The target is a FeoA-like domain protein from Bacillaceae, a family associated with ferrous iron transport: MVLADLKQGEKATIKDLSSLNQLVKTRLMNLGIYLGSEVNVKTKMPLGGPCVVECNGQRIGIRLHEANSIRVEKK

The starting binder is a 117-residue nanobody: EVQLVESGGGLVQPGRSLTLSCAASGSISSSYVDGWYRQAPGKQRELVAAIDGDITNYADSVKGRFTISRDNAKNSIYLQMNSLRPEDTALYYCARYPLYRDDTSYWGQGTQVTVSS

Computed backbone of the complex, before any changes:
């Protein structure tokens, strides 16, 4: 499943980031978000708005179409 | 850090138009998505429109009547509301969501729009 499929309050582990463009991958890596990171969906903005996740105590907005490119395994 | 201040609300008759403005002050170094939300008494806050660069999205209930726009030079977000209906009555908020940054969303205080005969 992808990050964009998670509902508010759900947790998952990142399994694949290879479909993201390199700039986005670099931004996530600089925030400490990479393969094996646990993320918690805090807020989902409808209508194409960002997905806000918590990881390592940080709250991070991710564009919806980019969240569709992040493969996750639900916990 | 960003501060958002809404203006342009008021009491109008059905079928009339209003333009809401949201003045942003301060800055952030990341990309962001801006939106207009509304909350009617006794209801949950709902997204009305969002803008991410040139891409806009609208709630079904406002499509064809409302238009979101952004003026980066003035650091301002606008909501043009045409053909207003009584069900559009709500407190309207603008919000800015930073992307790929350890940050929180920013919200204004809201501006009241009342559509009544």
């Amino acid at each position: 499943m992808v990050l964009a499929d998670l509902k508010q309050g759900e947790k998952a582990t990142i399994k694949d980031l290879s479909s993201l463009n390199q700039l986005v991958k670099t931004r996530l890596m600089n925030l400490g978000i990479y393969l094996g990171s646990e993320v918690n969906v805090k807020t989902k903005m409808p209508l194409g708005g960002p997905c806000v996740v918590e990881c390592n105590g940080q709250r991070i907005g991710i564009r919806l179409h980019e969240a569709n490119s992040i493969r996750v395994e639900k916990k | 850090e960003v501060q958002l201040v809404e203006s342009g609300g008021g009491l109008v008759q059905p079928g009339r138009s209003l333009t809401l403005s949201c003045a942003a002050s301060g800055s952030i170094s990341s990309s962001y998505v801006d939106g207009w939300y509304r909350q009617a008494p006794g209801k949950q806050r709902e997204l009305v429109a969002a803008i991410d660069g040139d891409i806009t999205n609208y709630a079904d209930s406002v499509k064809g009547r409302f238009t979101i726009s952004r003026d980066n030079a003035k650091n301002s977000i606008y909501l043009q509301m045409n053909s207003l209906r009584p069900e559009d009555t709500a407190l309207y908020y603008c919000a800015r969501y930073p992307l790929y940054r350890d940050d929180t969303s920013y919200w204004g205080q809201g501006t009241q729009v009342t559509v009544s005969s």

The site has a strand region, where the target's M45, P50, V52 and I60 offer nonpolar surface alongside G49, R59 and G61. Target loops add P46, L47 and R63, and helices contribute V24, R27, L28, L31 and E66. Residues are numbered sequentially along each chain, not by an antibody scheme. Every structure and every effect on binding described here is computed rather than measured.

Each variant is built on the best design so far and compared with it. Initially that is the starting nanobody, which has no reliably predicted position on the target.

D102I, in the binder's CDR3 loop, is predicted to destabilize the complex. It trades a negative charge for a branched hydrocarbon, but neither version docks clearly enough for contacts to explain the result.

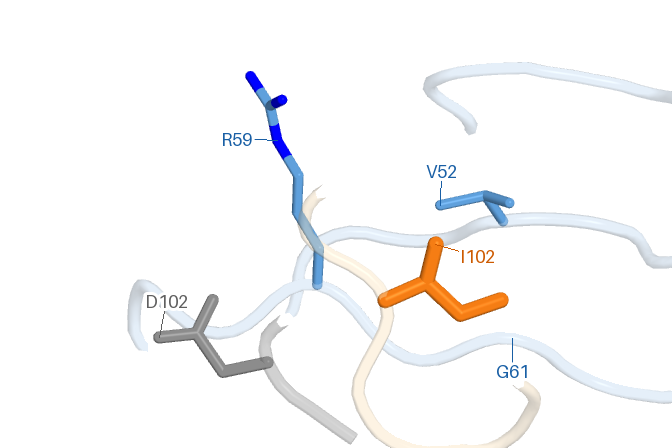
D102I near target V52, R59 and G61, with the old binder laid onto the new pose; the old side chain is gray, the new one orange and target residues blue. Throughout, dashed lines are the polar contacts of just the one model drawn; a bond that most other predictions lack is treated as absent in the text.

Y97D+P98R+D102Q is expected to reduce affinity. This CDR3 variant removes an aromatic ring, replaces a rigid proline and redistributes charge all at once. Its placement is uncertain, and no single substitution can be blamed.

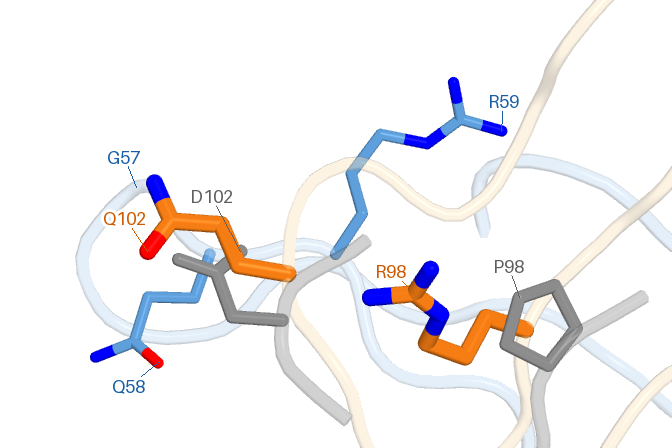
D102Q and P98R with target G57, Q58 and R59.

With Y100N, also in CDR3, the predicted complex is less stable. Asparagine can still form hydrogen bonds but lacks tyrosine's reach and broad ring, though the uncertain pose cannot show whether that matters.

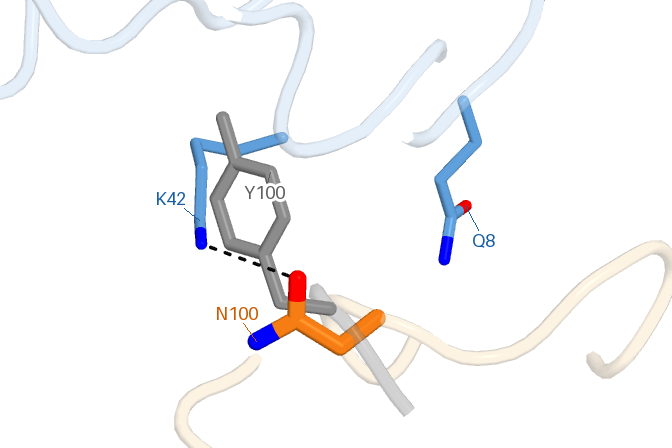
Y100N with target Q8 and K42, the old binder overlaid on the new pose.

Y100F is expected to lower affinity as well. Phenylalanine keeps the ring and drops only the hydroxyl, which suggests that the hydroxyl is useful, although no partner can be assigned to it here.

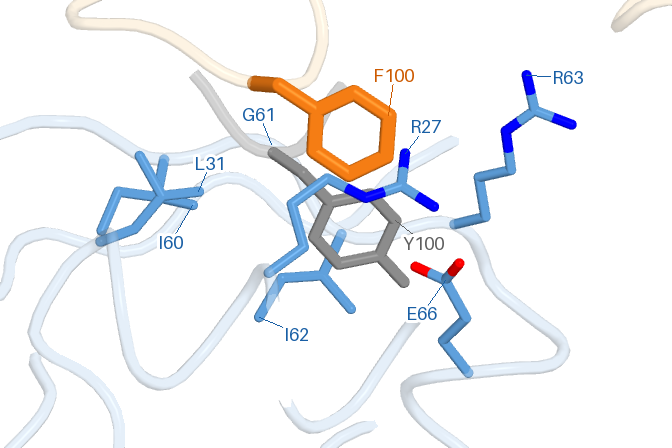
Y100F among target residues including R27, L31, R63 and E66.

In CDR1, V33L leaves predicted stability about the same. The side chain grows by one carbon and stays aliphatic, and the binder still has no settled position. Valine is retained.

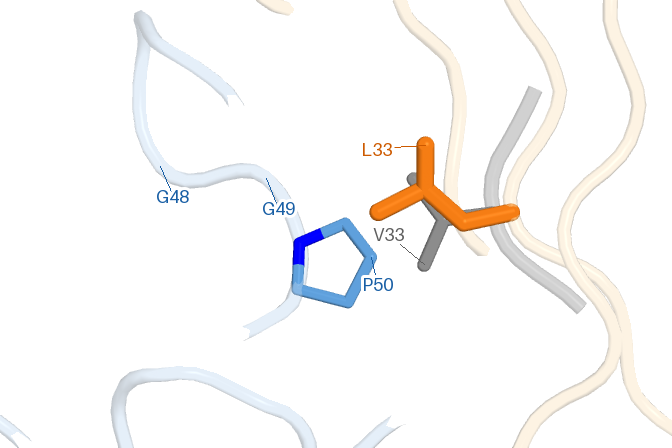
V33L beside target G48, G49 and P50.

Y97R is predicted to destabilize the complex. A long, positively charged side chain replaces the aromatic one near the beginning of CDR3, with no trustworthy contacts to say why it does worse.

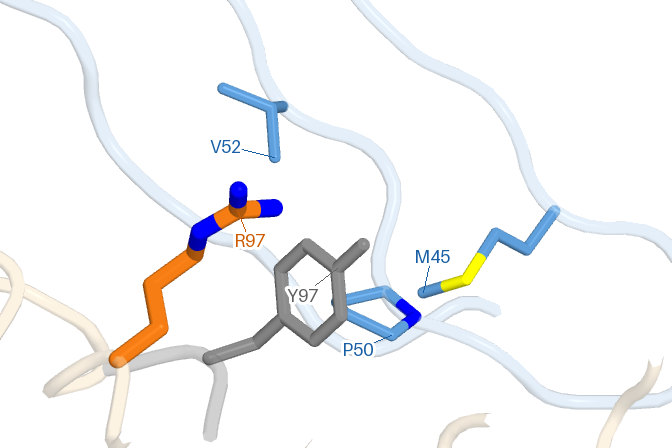
Y97R with target M45, P50 and V52.

The CDR2 substitution N57L is expected to reduce affinity. Leucine is close to asparagine in size but has no amide, so lost hydrogen bonding is one possible cause. The docking remains too uncertain to confirm it.

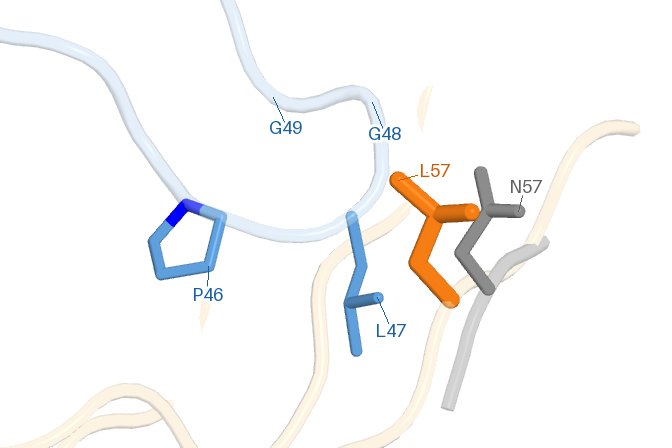
N57L near target P46, L47, G48 and G49.

N57W puts a large aromatic group at the same position, and expected affinity again falls. Neither hydrophobic replacement settles the pose, so extra nonpolar surface does not appear to be what this position lacks.

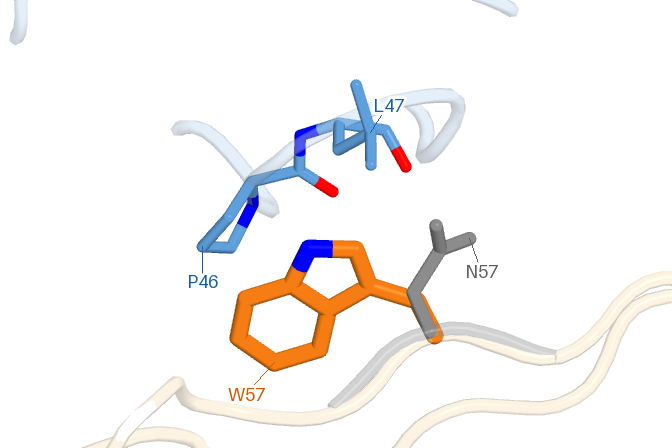
N57W with target P46 and L47, the old binder superimposed on the new pose.

Back in CDR3, Y100T is predicted to make the complex less stable. Small, branched threonine joins asparagine and phenylalanine in falling short of tyrosine. The ring and hydroxyl may be needed together, an inference from chemistry alone while the pose is unresolved.

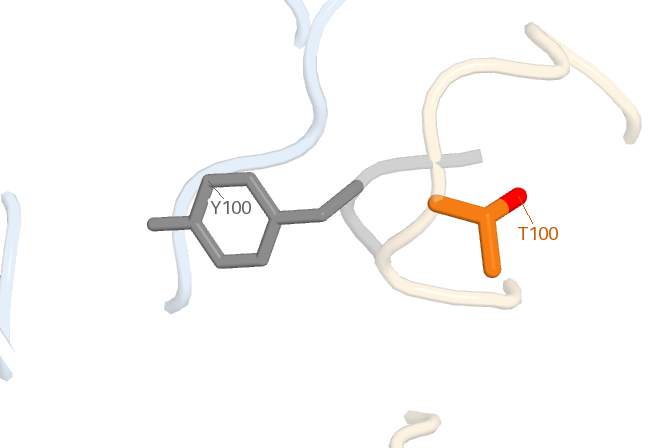
Y100T with the old binder laid onto the new pose and no target residue near enough to draw.

L99I reduces expected affinity. This CDR3 substitution keeps size and hydrophobicity and only moves the branch point toward the backbone. Shape may therefore matter here, but there is no dependable interface to inspect.

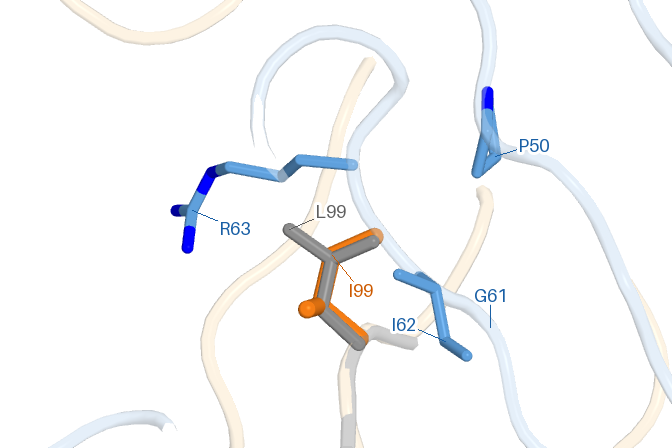
L99I with target P50, G61, I62 and R63.

D103A is predicted to stabilize the complex greatly, and the nanobody now takes a well-defined pose. In CDR3, the new A103 rests against the target's V52, R59 and I60, and its backbone hydrogen-bonds to the backbone of R59.

A likely explanation is that a methyl group suits this close, largely nonpolar contact. Aspartate would have to shed water to sit there, a cost that the nearby arginine apparently does not repay. D103A is carried forward as the best design so far.

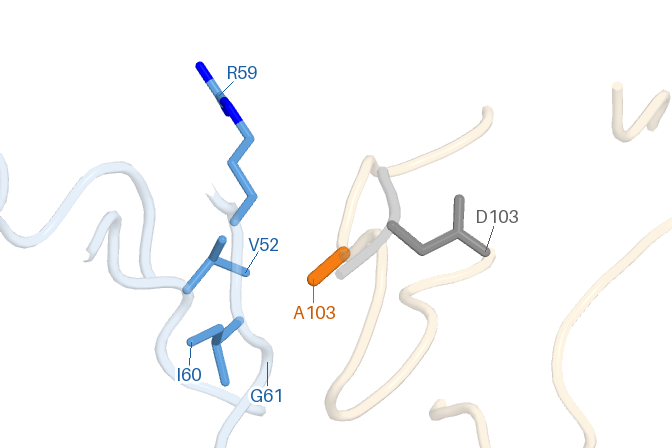
D103A with target V52, R59, I60 and G61.

Next door, D102W is expected to reduce affinity sharply. The binder's D102 makes a backbone-to-backbone hydrogen bond with target R59, whereas with tryptophan the whole pose becomes uncertain again. Tryptophan has the same backbone groups, so the cause is probably indirect: its bulk, or the missing charge, may disturb how the loop lies against the strand.

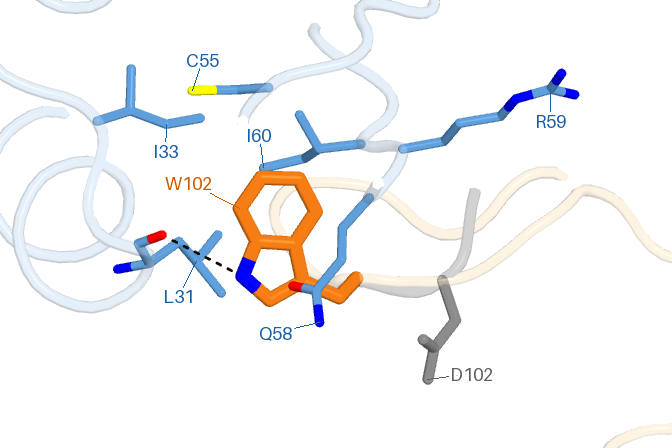
D102W among target residues including L31, Q58, R59 and I60.

S30D+V33F+S105L brings a large predicted stabilization. In CDR1, S30 has no consistent partner, while D30 forms a salt bridge with target R27. F33 keeps valine's contacts with target M45 and P50 and extends over G48 and G49, where the absence of side chains can let a flat ring approach the backbone. In CDR3, L105 reaches target M45, which serine does not steadily touch.

The surroundings adjust too. The binder's N57 gains a hydrogen bond to the backbone of target L47, and its Y97 now meets target V52 and G61. The binder's own L47 loses contact with target M45, and the hydrogen bonds from Y100 to target R63 and from D102 to target R59 drop out. Charge pairing and added nonpolar contact could both contribute, but their shares cannot be separated. All three substitutions join D103A in the best design so far.

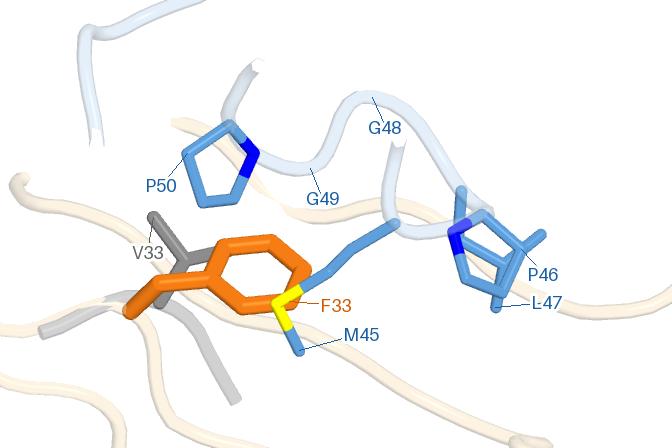
V33F with the target stretch from M45 to P50.

Y100D is predicted to destabilize the complex severely. The binder's tyrosine lies against target V24, R27, L28, I62 and E66, and hydrogen-bonds to E66. Aspartate keeps the backbone hydrogen bond with target G61 and gains a salt bridge with R63, but it gives up that packing and brings a negative charge close to E66. The binder's Y97 also picks up a hydrogen bond to the G61 backbone. The new polar contacts seem a poor exchange for a well-seated ring, especially with like charges side by side.

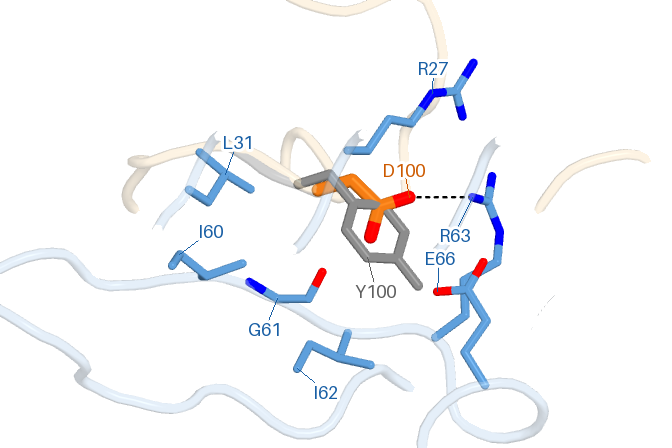
Y100D with target residues including R27, G61, R63 and E66.

For S31Y+F33S+N57Q, expected affinity drops steeply. In CDR1, S31 only grazes target R27 and R63, while Y31 leans on R27 and hydrogen-bonds to it. However, S33 keeps only target P50 from the patch that phenylalanine covers. Q57 still touches target L47 but loses the hydrogen bond to its backbone. The losses at 33 and 57 plausibly outweigh the new contact at 31, though this variant isolates none of them.

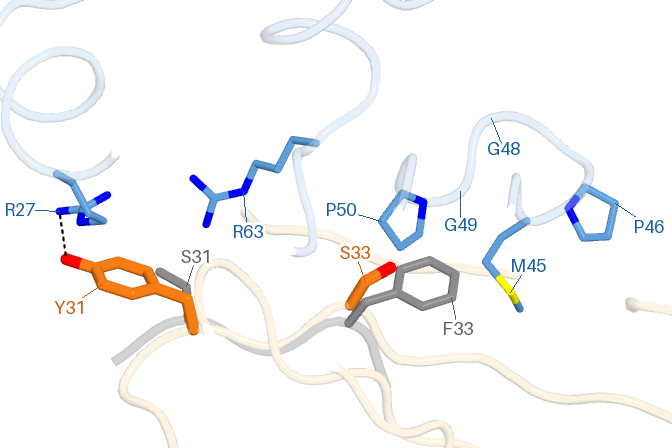
F33S and S31Y with target residues including R27, M45, P50 and R63.

F33Y has essentially no effect on predicted affinity. The ring stays on target M45, G49 and P50, loses G48, and adds a hydrogen bond to the backbone of P46. The binder's Y97 also gains one to the backbone of target G61. These bonds may do little more than replace bonds to water. Either ring appears acceptable, and F33 stays.

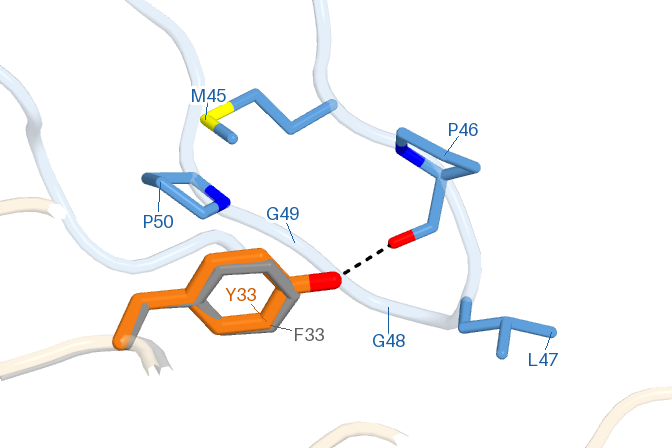
F33Y alongside target M45 through P50.

L99M is predicted to destabilize the complex substantially. Methionine touches the same target residues as leucine, namely P50, G61 and R63, so its own contacts do not explain the drop. Elsewhere, the binder's Y97 loses target G61, and Y100 loses target V24 and I62 while gaining a hydrogen bond to R63. Binder R101 and A103 gain contact with target L31 and I60, respectively. Since isoleucine also does worse at 99, leucine's particular shape may help seat the loop.

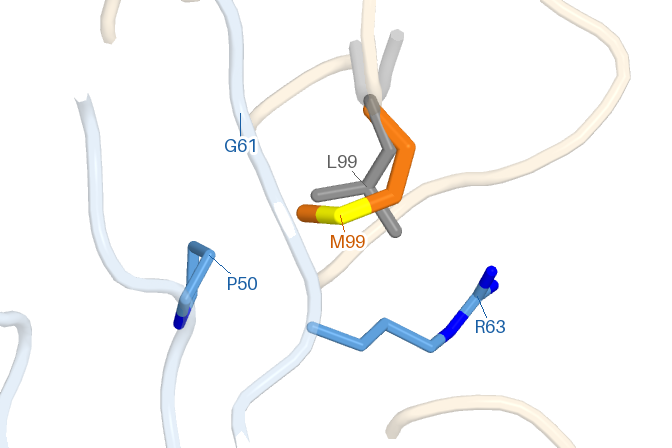
L99M with target P50, G61 and R63.

Y97L is expected to enhance affinity. Tyrosine contacts target M45, V52 and G61, and leucine keeps M45 and V52 while exchanging G61 for P50. A compact hydrocarbon probably fits this nonpolar patch better, which would also agree with the poorer results for the variants carrying arginine or aspartate here.

Around it, the binder's A50 gains contact with target L47, R101 reaches target L31, and Y100 hydrogen-bonds to target R63. The binder's L99 loses target G61, and Y100 loses target V24 and I62. The same shifts at Y100 accompany L99M, so they alone cannot account for either outcome. Y97L is kept.

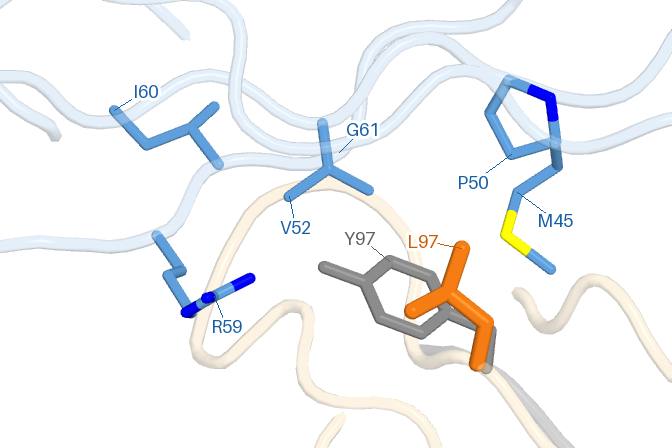
Y97L with target residues including M45, P50, V52 and G61.

The best design overall is S30D+V33F+Y97L+D103A+S105L, with a confidently modelled interface and a complex predicted to be far more stable than the starting one: EVQLVESGGGLVQPGRSLTLSCAASGSISDSYFDGWYRQAPGKQRELVAAIDGDITNYADSVKGRFTISRDNAKNSIYLQMNSLRPEDTALYYCARLPLYRDATLYWGQGTQVTVSS

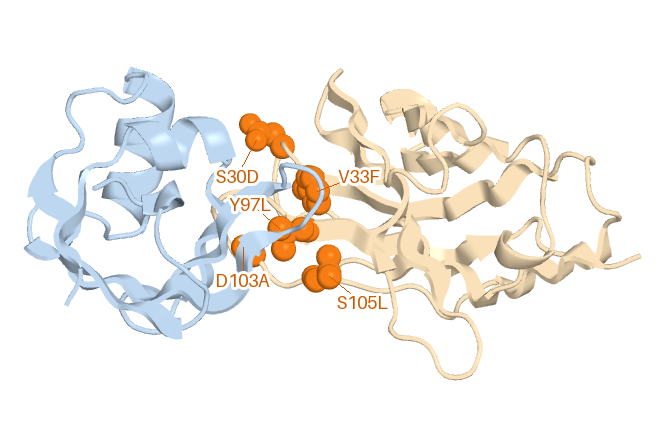
The whole final complex, with the target pale blue, the binder pale orange and the side chains that differ from the start as orange spheres.

The predictions favor a binder whose CDR3 lies closely along the target's strand. In the final model, the backbones of binder D102 and A103 both hydrogen-bond to target R59, and that of Y100 bonds to target G61. Position 103 does far better with small, neutral alanine than with aspartate. Position 100 favors tyrosine, which packs against target R27 and L28 while hydrogen-bonding to R63 and E66, and position 99 favors leucine even over its close relatives.

Around target M45, P50 and V52, the preference is for nonpolar cover. Leucine at binder position 97 has direct support, while an aromatic ring at 33 and leucine at 105 are supported as part of a combination. Polar partners complete the modelled interface: binder D30 pairs with target R27, the unvaried D52 pairs with target R63, and N57 hydrogen-bonds to the backbone of target L47, a residue also touched by the binder's L47 and A50.

The predictions argue against charge at binder positions 97, 100 and 103, against hydrophobic replacements for N57 or D102, and, less certainly, against a small polar residue at 33. On this surface, they favor adding a salt bridge or hydrogen bond only where the nonpolar packing is preserved.